# Shaping a nanobody against methionine aminopeptidase

The surface this nanobody covers on methionine aminopeptidase from *Saccharolobus solfataricus* is built mostly from loops and strands. It includes a cluster of acidic side chains, a neighboring pocket of aromatic and aliphatic residues, and a rim of polar and charged groups.

Target sequence: MTEDELNKLLLAGKIAAKARDEVSLDVKASAKVLDICEEVESIIIENKAFPSFPCNISINSEAAHYSPTINDEKRIPEGAVVKLDLGAHIDGFISDTAITISLDSRYQRLLDASKTALEAAITNFKAGLSIGEIGRVIEKVIRAQGYKPIRNLGGHLIRRYELHAGVFIPNVYERGLGVIQSDSVYAIEPFATDGGGEVVEGKSITIYSLKNPNIKGLSSRENELIDFIYTRFNYLPFSERWLKEFSTNVDELRNNIKNLVKKGALRGYPILIEIKKGVVSQFEHTVIVKGDSIIVSTKSL

Starting nanobody: QVQLVESGGGVVQPGRSLRLSCAASGFTFSYYDMGWYRQAPGKQRELVASISSSGGSTNYADSVKGRFTISRDNSKNTMYLQMNSLKPEDTAVYYCAAGRYYDWGLSYDYWGQGTQVTVSS

Structure prediction before any mutation:
Amino acid sequence: MTEDELNKLLLAGKIAAKARDEVSLDVKASAKVLDICEEVESIIIENKAFPSFPCNISINSEAAHYSPTINDEKRIPEGAVVKLDLGAHIDGFISDTAITISLDSRYQRLLDASKTALEAAITNFKAGLSIGEIGRVIEKVIRAQGYKPIRNLGGHLIRRYELHAGVFIPNVYERGLGVIQSDSVYAIEPFATDGGGEVVEGKSITIYSLKNPNIKGLSSRENELIDFIYTRFNYLPFSERWLKEFSTNVDELRNNIKNLVKKGALRGYPILIEIKKGVVSQFEHTVIVKGDSIIVSTKSL
Amino acid sequence: QVQLVESGGGVVQPGRSLRLSCAASGFTFSYYDMGWYRQAPGKQRELVASISSSGGSTNYADSVKGRFTISRDNSKNTMYLQMNSLKPEDTAVYYCAAGRYYDWGLSYDYWGQGTQVTVSS
């Protein structure tokens, strides 16, 4: 990791933390989820970075992978528990962070469970430690508060233009996952729930990424859309909201995306929902491992 | 060491049944979503059925709905595929796979070697 790469990671983290902390104050009953996520993305762009993925806003039993659609009218319900998940990148050097906001005081202990688990995980995080031991730390904290960690969802290794780079950071103890590497970047994201501790796919798909740009048998228009996606987003996730410049016909755009997913050129990310419809809390930081030290790039300013 | 070992394949006549098993070891089976995939000669590998880590949610390809049933027994670290009313089009190598959700997608990290199913008259 060069000094230039480290500086880009740190700046991307600072910008993501700024967006997270400022916009979380606007998470209130009746607020439009579209307005919240556009504000996140605008702050990132105004600070000379790009969103590393579409702003996620997940409510109650929704754990992850909802981003507002074009002209989305969804509003935050009274008493909602809201996960705001966002990230920034500079030249593909990525930050990823999330916060949970509860509009219902009954859920404060649930929030504390995932937040304290994140803090404990970071305190123990170092090169050479078994990745499964991070899962043990997270699991112990969450269960001690009377909640369940989500066992089939977790954090990940990050690389340049690669939000998920093939290493899983669990929320539960597990052997055989290898060790934390120096000169590496990880997202640590404990998920706690009062439900069953497992996510399943819902039906809504609002987030996509490029999977295979070389699929044969595509129309000229479909190939143009792939080229647009690659040029603007590389392999990072994107929202239909970021494709308005390509096409002003929303129904045509959605059909093109759907066909490209079906043909294997794009990947869709269905909304993830807690299996028993339990409420989910998430907190997330990006951690840089450099030598024997760690840096939380997304910590509050 | 992670292992996924399929069994129960064979040659059967159309309309008959087979039950596939996938024995898992070397990882915490109950933490993983599981899937059955198949690949016919000259075709791309396709999802046949999937099942959540607890067994509480299942999904099926349209071509097998109503004929195939996926299940799992977490106490035995085993997943099953009951295949009824088999058709020649079901002829393929069947693979079991294990995966979890990273923040940005389901990834099937572990794969078995496959078991052959041949449906011929």
């Amino acid at each position: 990791m060069t000094e230039d790469e480290l500086n880009k990671l740190l700046l991307a983290g600072k910008i993501a933390a700024k967006a997270r902390d400022e916009v979380s104050l606007d998470v209130k009953a009746s607020a439009k989820v579209l307005d919240i996520c556009e504000e996140v993305e605008s702050i990132i762009i105004e600070n000379k970075a790009f969103p590393s993925f579409p702003c996620n806003i997940s409510i109650n039993s929704e754990a992850a992978h909802y981003s507002p659609t074009i002209n989305d009218e969804k509003r935050i319900p009274e008493g909602a528990v809201v996960k705001l998940d966002l990230g920034a990148h500079i030249d593909g050097f990525i930050s990823d962070t999330a916060i949970t906001i509860s509009l219902d005081s009954r859920y404060q202990r649930l929030l504390d469970a995932s937040k304290t688990a994140l803090e404990a995980a970071i305190t123990n995080f170092k090169a050479g430690l078994s990745i499964g031991e991070i899962g043990r730390v997270i699991e112990k904290v969450i269960r001690a508060q009377g909640y369940k960690p989500i066992r089939n969802l977790g954090g990940h290794l990050i690389r340049r233009y690669e939000l998920h780079a093939g290493v899983f950071i669990p929320n539960v103890y597990e052997r055989g996952l290898g060790v934390i590497q120096s000169d590496s970047v990880y997202a640590i994201e404990p998920f706690a729930t009062d439900g069953g501790g497992e996510v399943v796919e819902g039906k809504s798909i609002t987030i996509y990424s490029l999977k295979n740009p070389n699929i044969k048998g595509l129309s000229s228009r479909e190939n143009e859309l792939i080229d647009f996606i690659y040029t603007r987003f590389n392999y990072l996730p994107f929202s239909e909201r970021w494709l308005k410049e390509f096409s002003t016909n929303v129904d045509e755009l959605r059909n093109n995306i759907k066909n490209l997913v079906k043909k294997g050129a794009l990947r869709g990310y269905p909304i993830l929902i807690e299996i028993k419809k339990g409420v989910v809390s998430q907190f997330e930081h990006t951690v840089i491992v450099k030598g024997d030290s760690i840096i939380v790039s997304t910590k509050s300013l | 060491q992670v292992q996924l070992v399929e069994s129960g394949g064979g040659v059967v006549q159309p309309g008959r049944s087979l039950r596939l098993s996938c024995a898992a070891s070397g990882f915490t089976f109950s933490y993983y979503d599981m899937g059955w995939y198949r690949q016919a000669p000259g075709k791309q590998r396709e999802l046949v059925a999937s099942i959540s880590s607890s067994g509480g949610s299942t999904n099926y390809a349209d071509s097998v709905k109503g004929r195939f049933t996926i299940s799992r027994d977490n106490s035995k670290n085993t997943m099953y595929l009951q295949m009824n009313s088999l058709k020649p089009e079901d002829t393929a190598v069947y693979y079991c796979a294990a995966g979890r959700y990273y923040d940005w997608g389901l990834s099937y990290d572990y794969w078995g070697q496959g078991t052959q199913v041949t449906v011929s008259s």

Every structure and effect on binding described here comes from computation, not experiment. Numbering is sequential along each chain rather than by an antibody scheme, and residues belong to the binder unless marked as the target's.

## The acidic cluster

The first design puts histidine in place of Tyr32, a CDR1 residue hydrogen-bonded to target Glu174, and glutamate in place of Asp103, which lies in CDR3 beside the target's Asp85, Asp96, Glu189 and Glu284. What follows for predicted binding is probably impairment. His32 only grazes target Glu174, while Glu103 trades a backbone bond with target Gly154 for hydrogen bonds to target His65 and His156. The lost tyrosine contact may be costly, and the like charges remain.

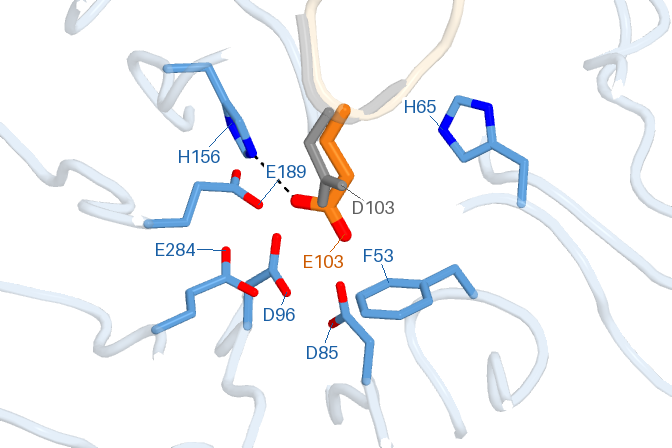
Glutamate in place of Asp103, with the old side chain gray, the new one orange, and target residues including His65, His156 and Glu189 blue. Dashes in these pictures mark polar contacts in a single prediction; the text counts only contacts that most of the models share.

Another design pairs glutamate in place of Asp103 with threonine in place of Ser54, whose backbone and side chain link CDR2 to target Glu198. Predicted affinity falls sharply relative to the starting design. The binder cannot be placed reliably, so no contacts explain the loss.

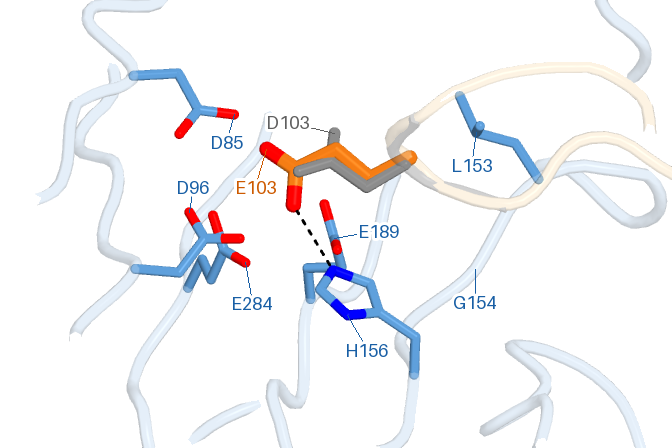
Glutamate in place of Asp103, with target Asp85, Asp96, Glu189 and Glu284.

Next, glutamate in place of Asp103 accompanies tyrosine in place of Gly56, which in CDR2 scarcely reaches target Ile275. The modeled complex is destabilized. Tyr56 now rests against that isoleucine, but Glu103 still faces the acidic cluster. Repulsion of the longer acid may be responsible, though its effect is not isolated.

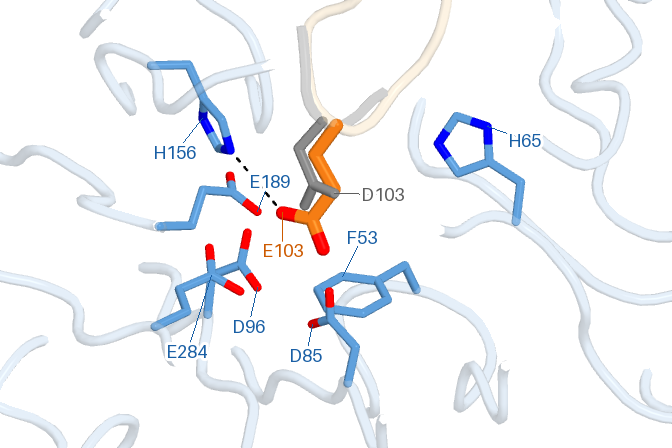
Glutamate in place of Asp103, with target His65, His156 and Glu189.

## The hydrophobic pocket and its neighbors

The starting design now receives asparagine in place of Asp33, which hydrogen-bonds from CDR1 to target Asn152, and phenylalanine in place of Trp104. That CDR3 tryptophan occupies the pocket formed by the target's Phe53, Asn56, His65, Leu163, Ile207, Pro237 and Tyr269. Predicted binding is enhanced, and this becomes the running best. Asn33 keeps the hydrogen bond, while Phe104 keeps the pocket contacts and adds a backbone bond to target His65. The smaller ring may seat more easily, but either substitution could contribute.

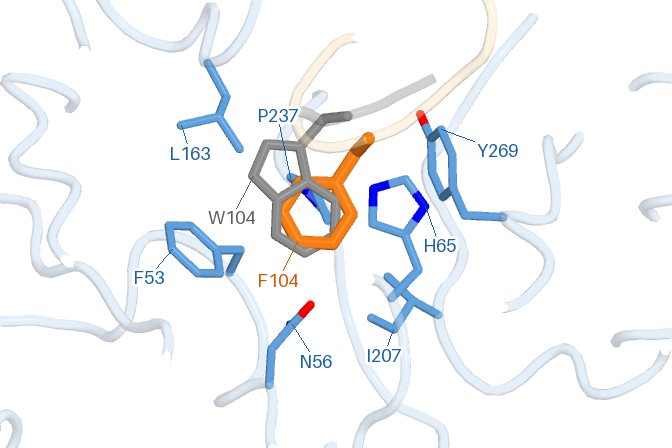
Phenylalanine in place of Trp104, with target Phe53, His65, Leu163 and Tyr269.

From there, glutamate goes in place of Asp103, now hydrogen-bonded to target His156, and tryptophan in place of Phe104 in the pocket. Computed affinity probably decreases. Trp104 lacks the contact with target Asn56 and the backbone bond to target His65. Glu103 bonds to both target His65 and His156, but presumably still suffers repulsion.

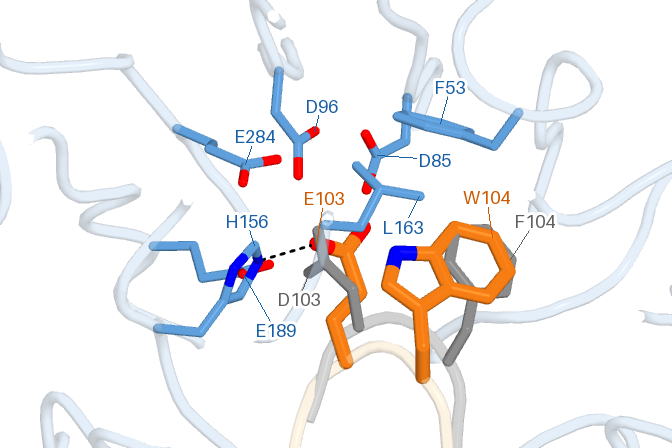
Glutamate in place of Asp103 and tryptophan in place of Phe104, with target Phe53, His156 and Glu189.

A related design has histidine in place of Asp103 by the acidic cluster, tryptophan in place of Phe104 in the pocket, and aspartate in place of Asn33, the partner of target Asn152. The modeled complex is probably destabilized. His103 hydrogen-bonds to target Asp85 and Glu189, but Trp104 misses target Asn56 and Ile207. A poorer pocket fit may mask any benefit from histidine.

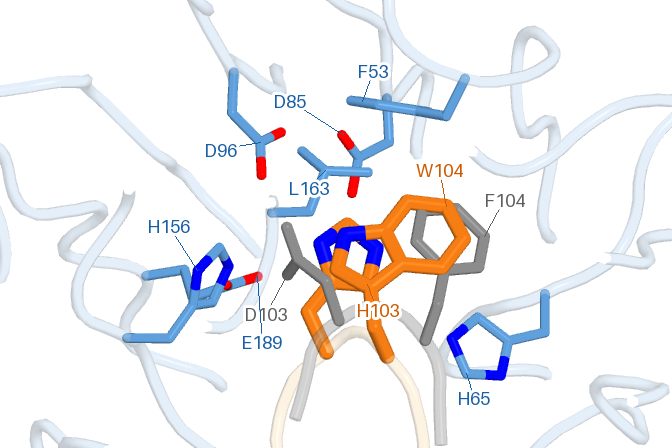
Histidine in place of Asp103 and tryptophan in place of Phe104, with target His65, Asp85 and Glu189.

The running best then takes lysine in place of Asp103 and, again, aspartate in place of Asn33. With them come glycine in place of Ser53, which bonds from CDR2 to target Arg151 and Glu198, and threonine in place of Ser107, which in CDR3 brushes target His164. Predicted binding is enhanced, and all these substitutions carry forward. Lys103 forms salt bridges across the acidic cluster and Thr107 settles against target His164, although Gly53 gives up the serine's bonds. Relief of repulsion is a plausible reason, but the credit cannot be assigned to one position.

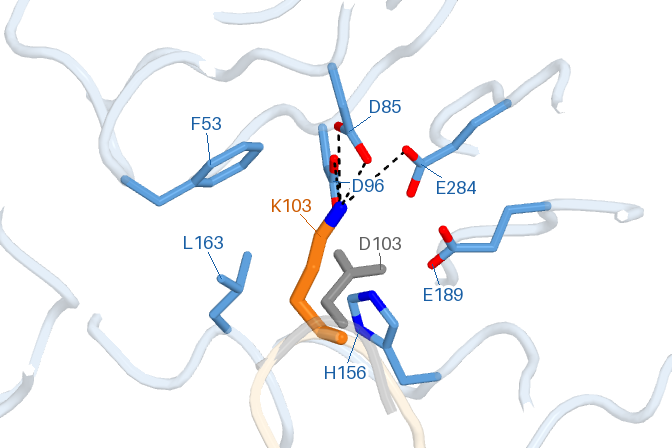
Lysine in place of Asp103, with target Asp85, Asp96, Glu189 and Glu284.

## Around target His164 and Arg267

The following design puts methionine in place of Phe104 in the pocket, phenylalanine in place of Thr107 against target His164, and aspartate in place of Gly105, which skims target His65, Arg267 and Tyr269. Expected affinity decreases. Asp105 gains a salt bridge to target Arg267 and Phe107 keeps the histidine contact, but Met104 loses target Phe53, Asn56 and Leu163. Replacing the flexible glycine may disturb how the loop fills the pocket.

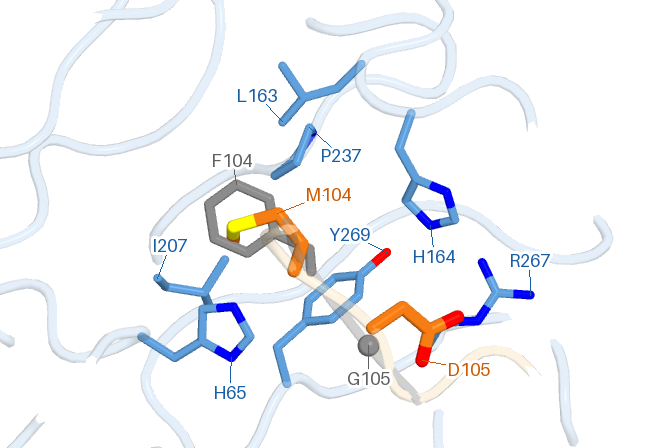
Methionine in place of Phe104 and aspartate in place of Gly105, with target His164, Arg267 and Tyr269.

Now glycine goes in place of the salt-bridging Lys103, and tyrosine in place of Thr107 beside target His164. The modeled complex is stabilized, making this the running best. Gly103 retains just the backbone bond to target His65, while Tyr107 hydrogen-bonds to target His164 and lies against it and target Arg267. The salt bridges appear dispensable: glycine may avoid both repulsion and the cost of burying a charge, while tyrosine broadens the interface.

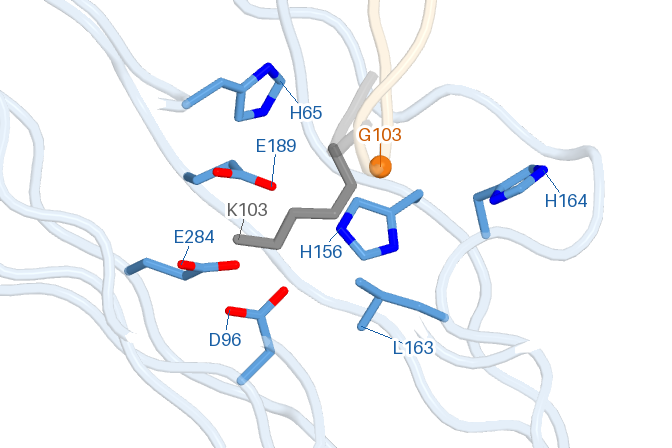
Glycine in place of Lys103, with target His65, Asp96 and Glu189.

Another design has lysine in place of Gly103, serine in place of Tyr107 and asparagine in place of Asp33, changing partners of target His65, His164 and Asn152 respectively. The predicted result is impaired binding. Lys103 regains its salt bridges, but Ser107 makes no lasting contact and Leu106 loses a backbone bond to target Arg267. The salt bridges apparently cannot make up for these losses.

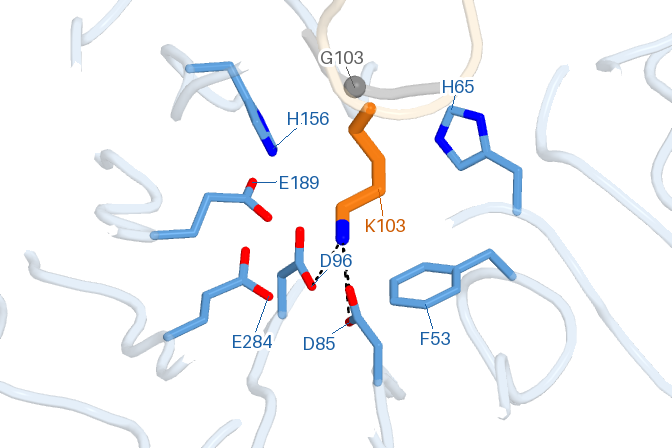
Lysine in place of Gly103, with target Asp85, Asp96, Glu189 and Glu284.

## The rim and the pocket

The running best next receives tyrosine in place of Ser57, which meets target Val200, and methionine in place of Phe104 in the pocket. It also takes histidine in place of Tyr102, which covers target His156, Gly166, Val167 and Phe168. Predicted affinity is roughly maintained, and the substitutions are not kept. Tyr57 bonds to the backbone of target Glu201, and the backbones of His102 and Met104 bond to target His164. Lost packing, including that with target Val167 and Leu163, may offset these gains.

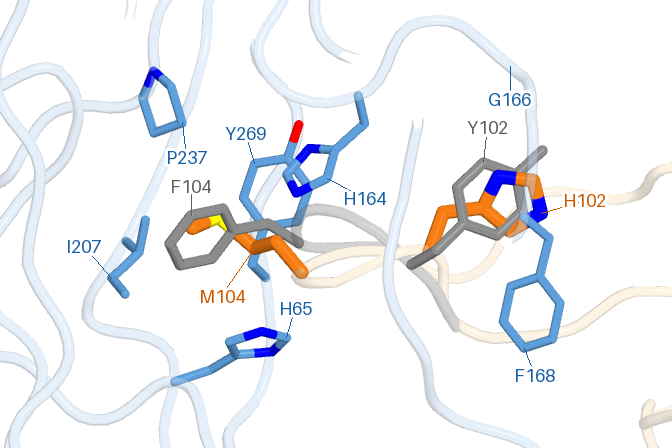
Methionine in place of Phe104 and histidine in place of Tyr102, with target His65, His164 and Phe168.

A separate design puts glutamate in place of Ser30, in faint contact with target Arg151, and serine in place of Arg100, which forms a salt bridge with target Glu174 and leans on target Asn152 and Phe168. The modeled complex is greatly destabilized. No dependable binding geometry emerges, so the loss of an arginine anchor is only a suspected cause.

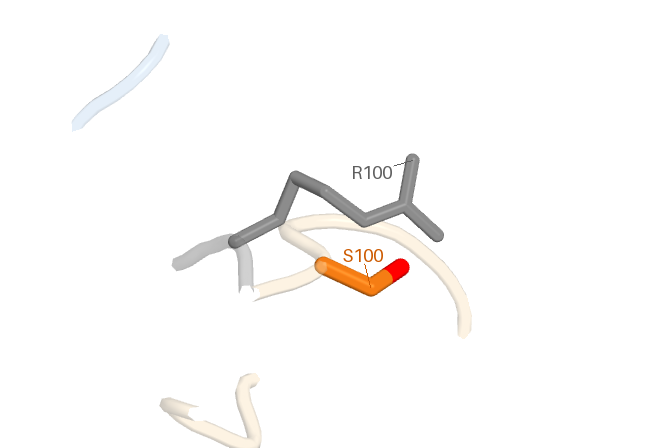
Serine in place of Arg100, with the old binder overlaid on the new pose and no target residue near enough to draw.

Histidine in place of Tyr102 and methionine in place of Phe104 are then tried as a pair, replacing the rings beside target Phe168 and in the pocket. There is essentially no net effect on predicted binding, and the running best stands. Backbone bonds to target His164 again seem to balance lost packing. The similar result without Tyr57 suggests that it adds little.

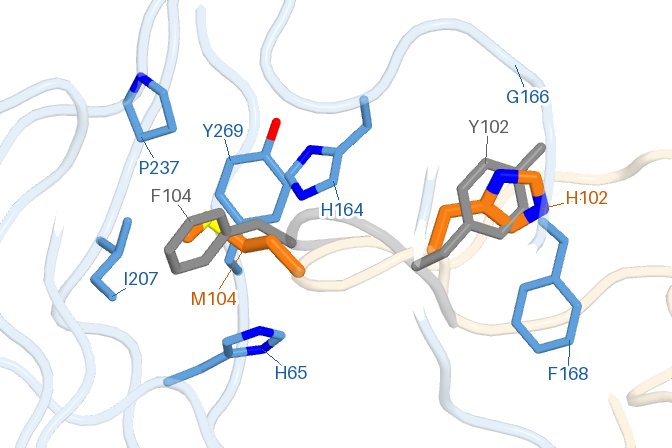
Methionine in place of Phe104 and histidine in place of Tyr102, with target His164, Gly166 and Tyr269.

With methionine in place of the pocket-filling Phe104 as the only substitution, computed affinity is about the same, and phenylalanine stays. Met104 keeps the backbone bond to target His65 and every pocket contact except target Asn56. A flexible hydrophobic chain can apparently stand in for the ring.

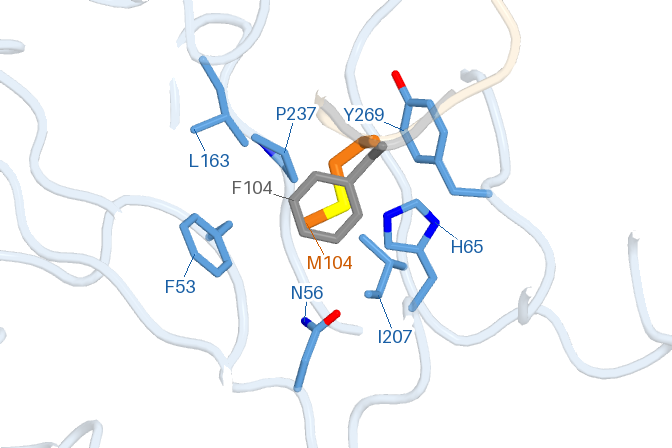
Methionine in place of Phe104, with target Phe53, Asn56, Leu163 and Tyr269.

## The whole interface

The best design has glycine in place of both Ser53 and Asp103, phenylalanine in place of Trp104, and tyrosine in place of Ser107. It is predicted to bind far better than the starting design, and its interface is modeled with confidence.

Final nanobody: QVQLVESGGGVVQPGRSLRLSCAASGFTFSYYDMGWYRQAPGKQRELVASISGSGGSTNYADSVKGRFTISRDNSKNTMYLQMNSLKPEDTAVYYCAAGRYYGFGLYYDYWGQGTQVTVSS

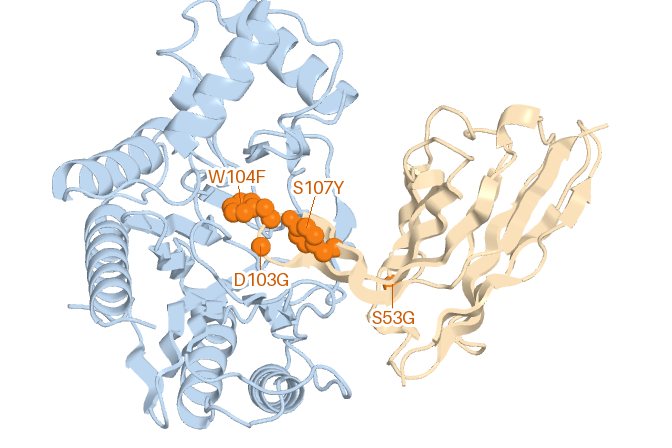
The final complex, with the target pale blue, the binder pale orange and side chains that differ from the start as orange spheres.

The predictions favor an interface carried by CDR3. Position 104 suits a medium-sized hydrophobic side chain, phenylalanine or methionine, and position 107 suits tyrosine, which offers both a ring and a hydrogen bond to target His164. Position 103 fares best as glycine, with lysine also appearing in an improved design. The preferences at 103 and 107 rest on combined substitutions.

Around this core, the favored models keep Arg100 and Tyr32 on target Glu174, Tyr101 paired with the backbone of target Asn152 and Gly154, and tyrosine or histidine at 102. They also keep aspartate or asparagine at 33 and small CDR2 residues bonded to target Glu198. The predictions argue against acidic residues at 103 and, more tentatively, against tryptophan at 104, aspartate at 105, glutamate at 30, or disturbing Ser54 or Arg100.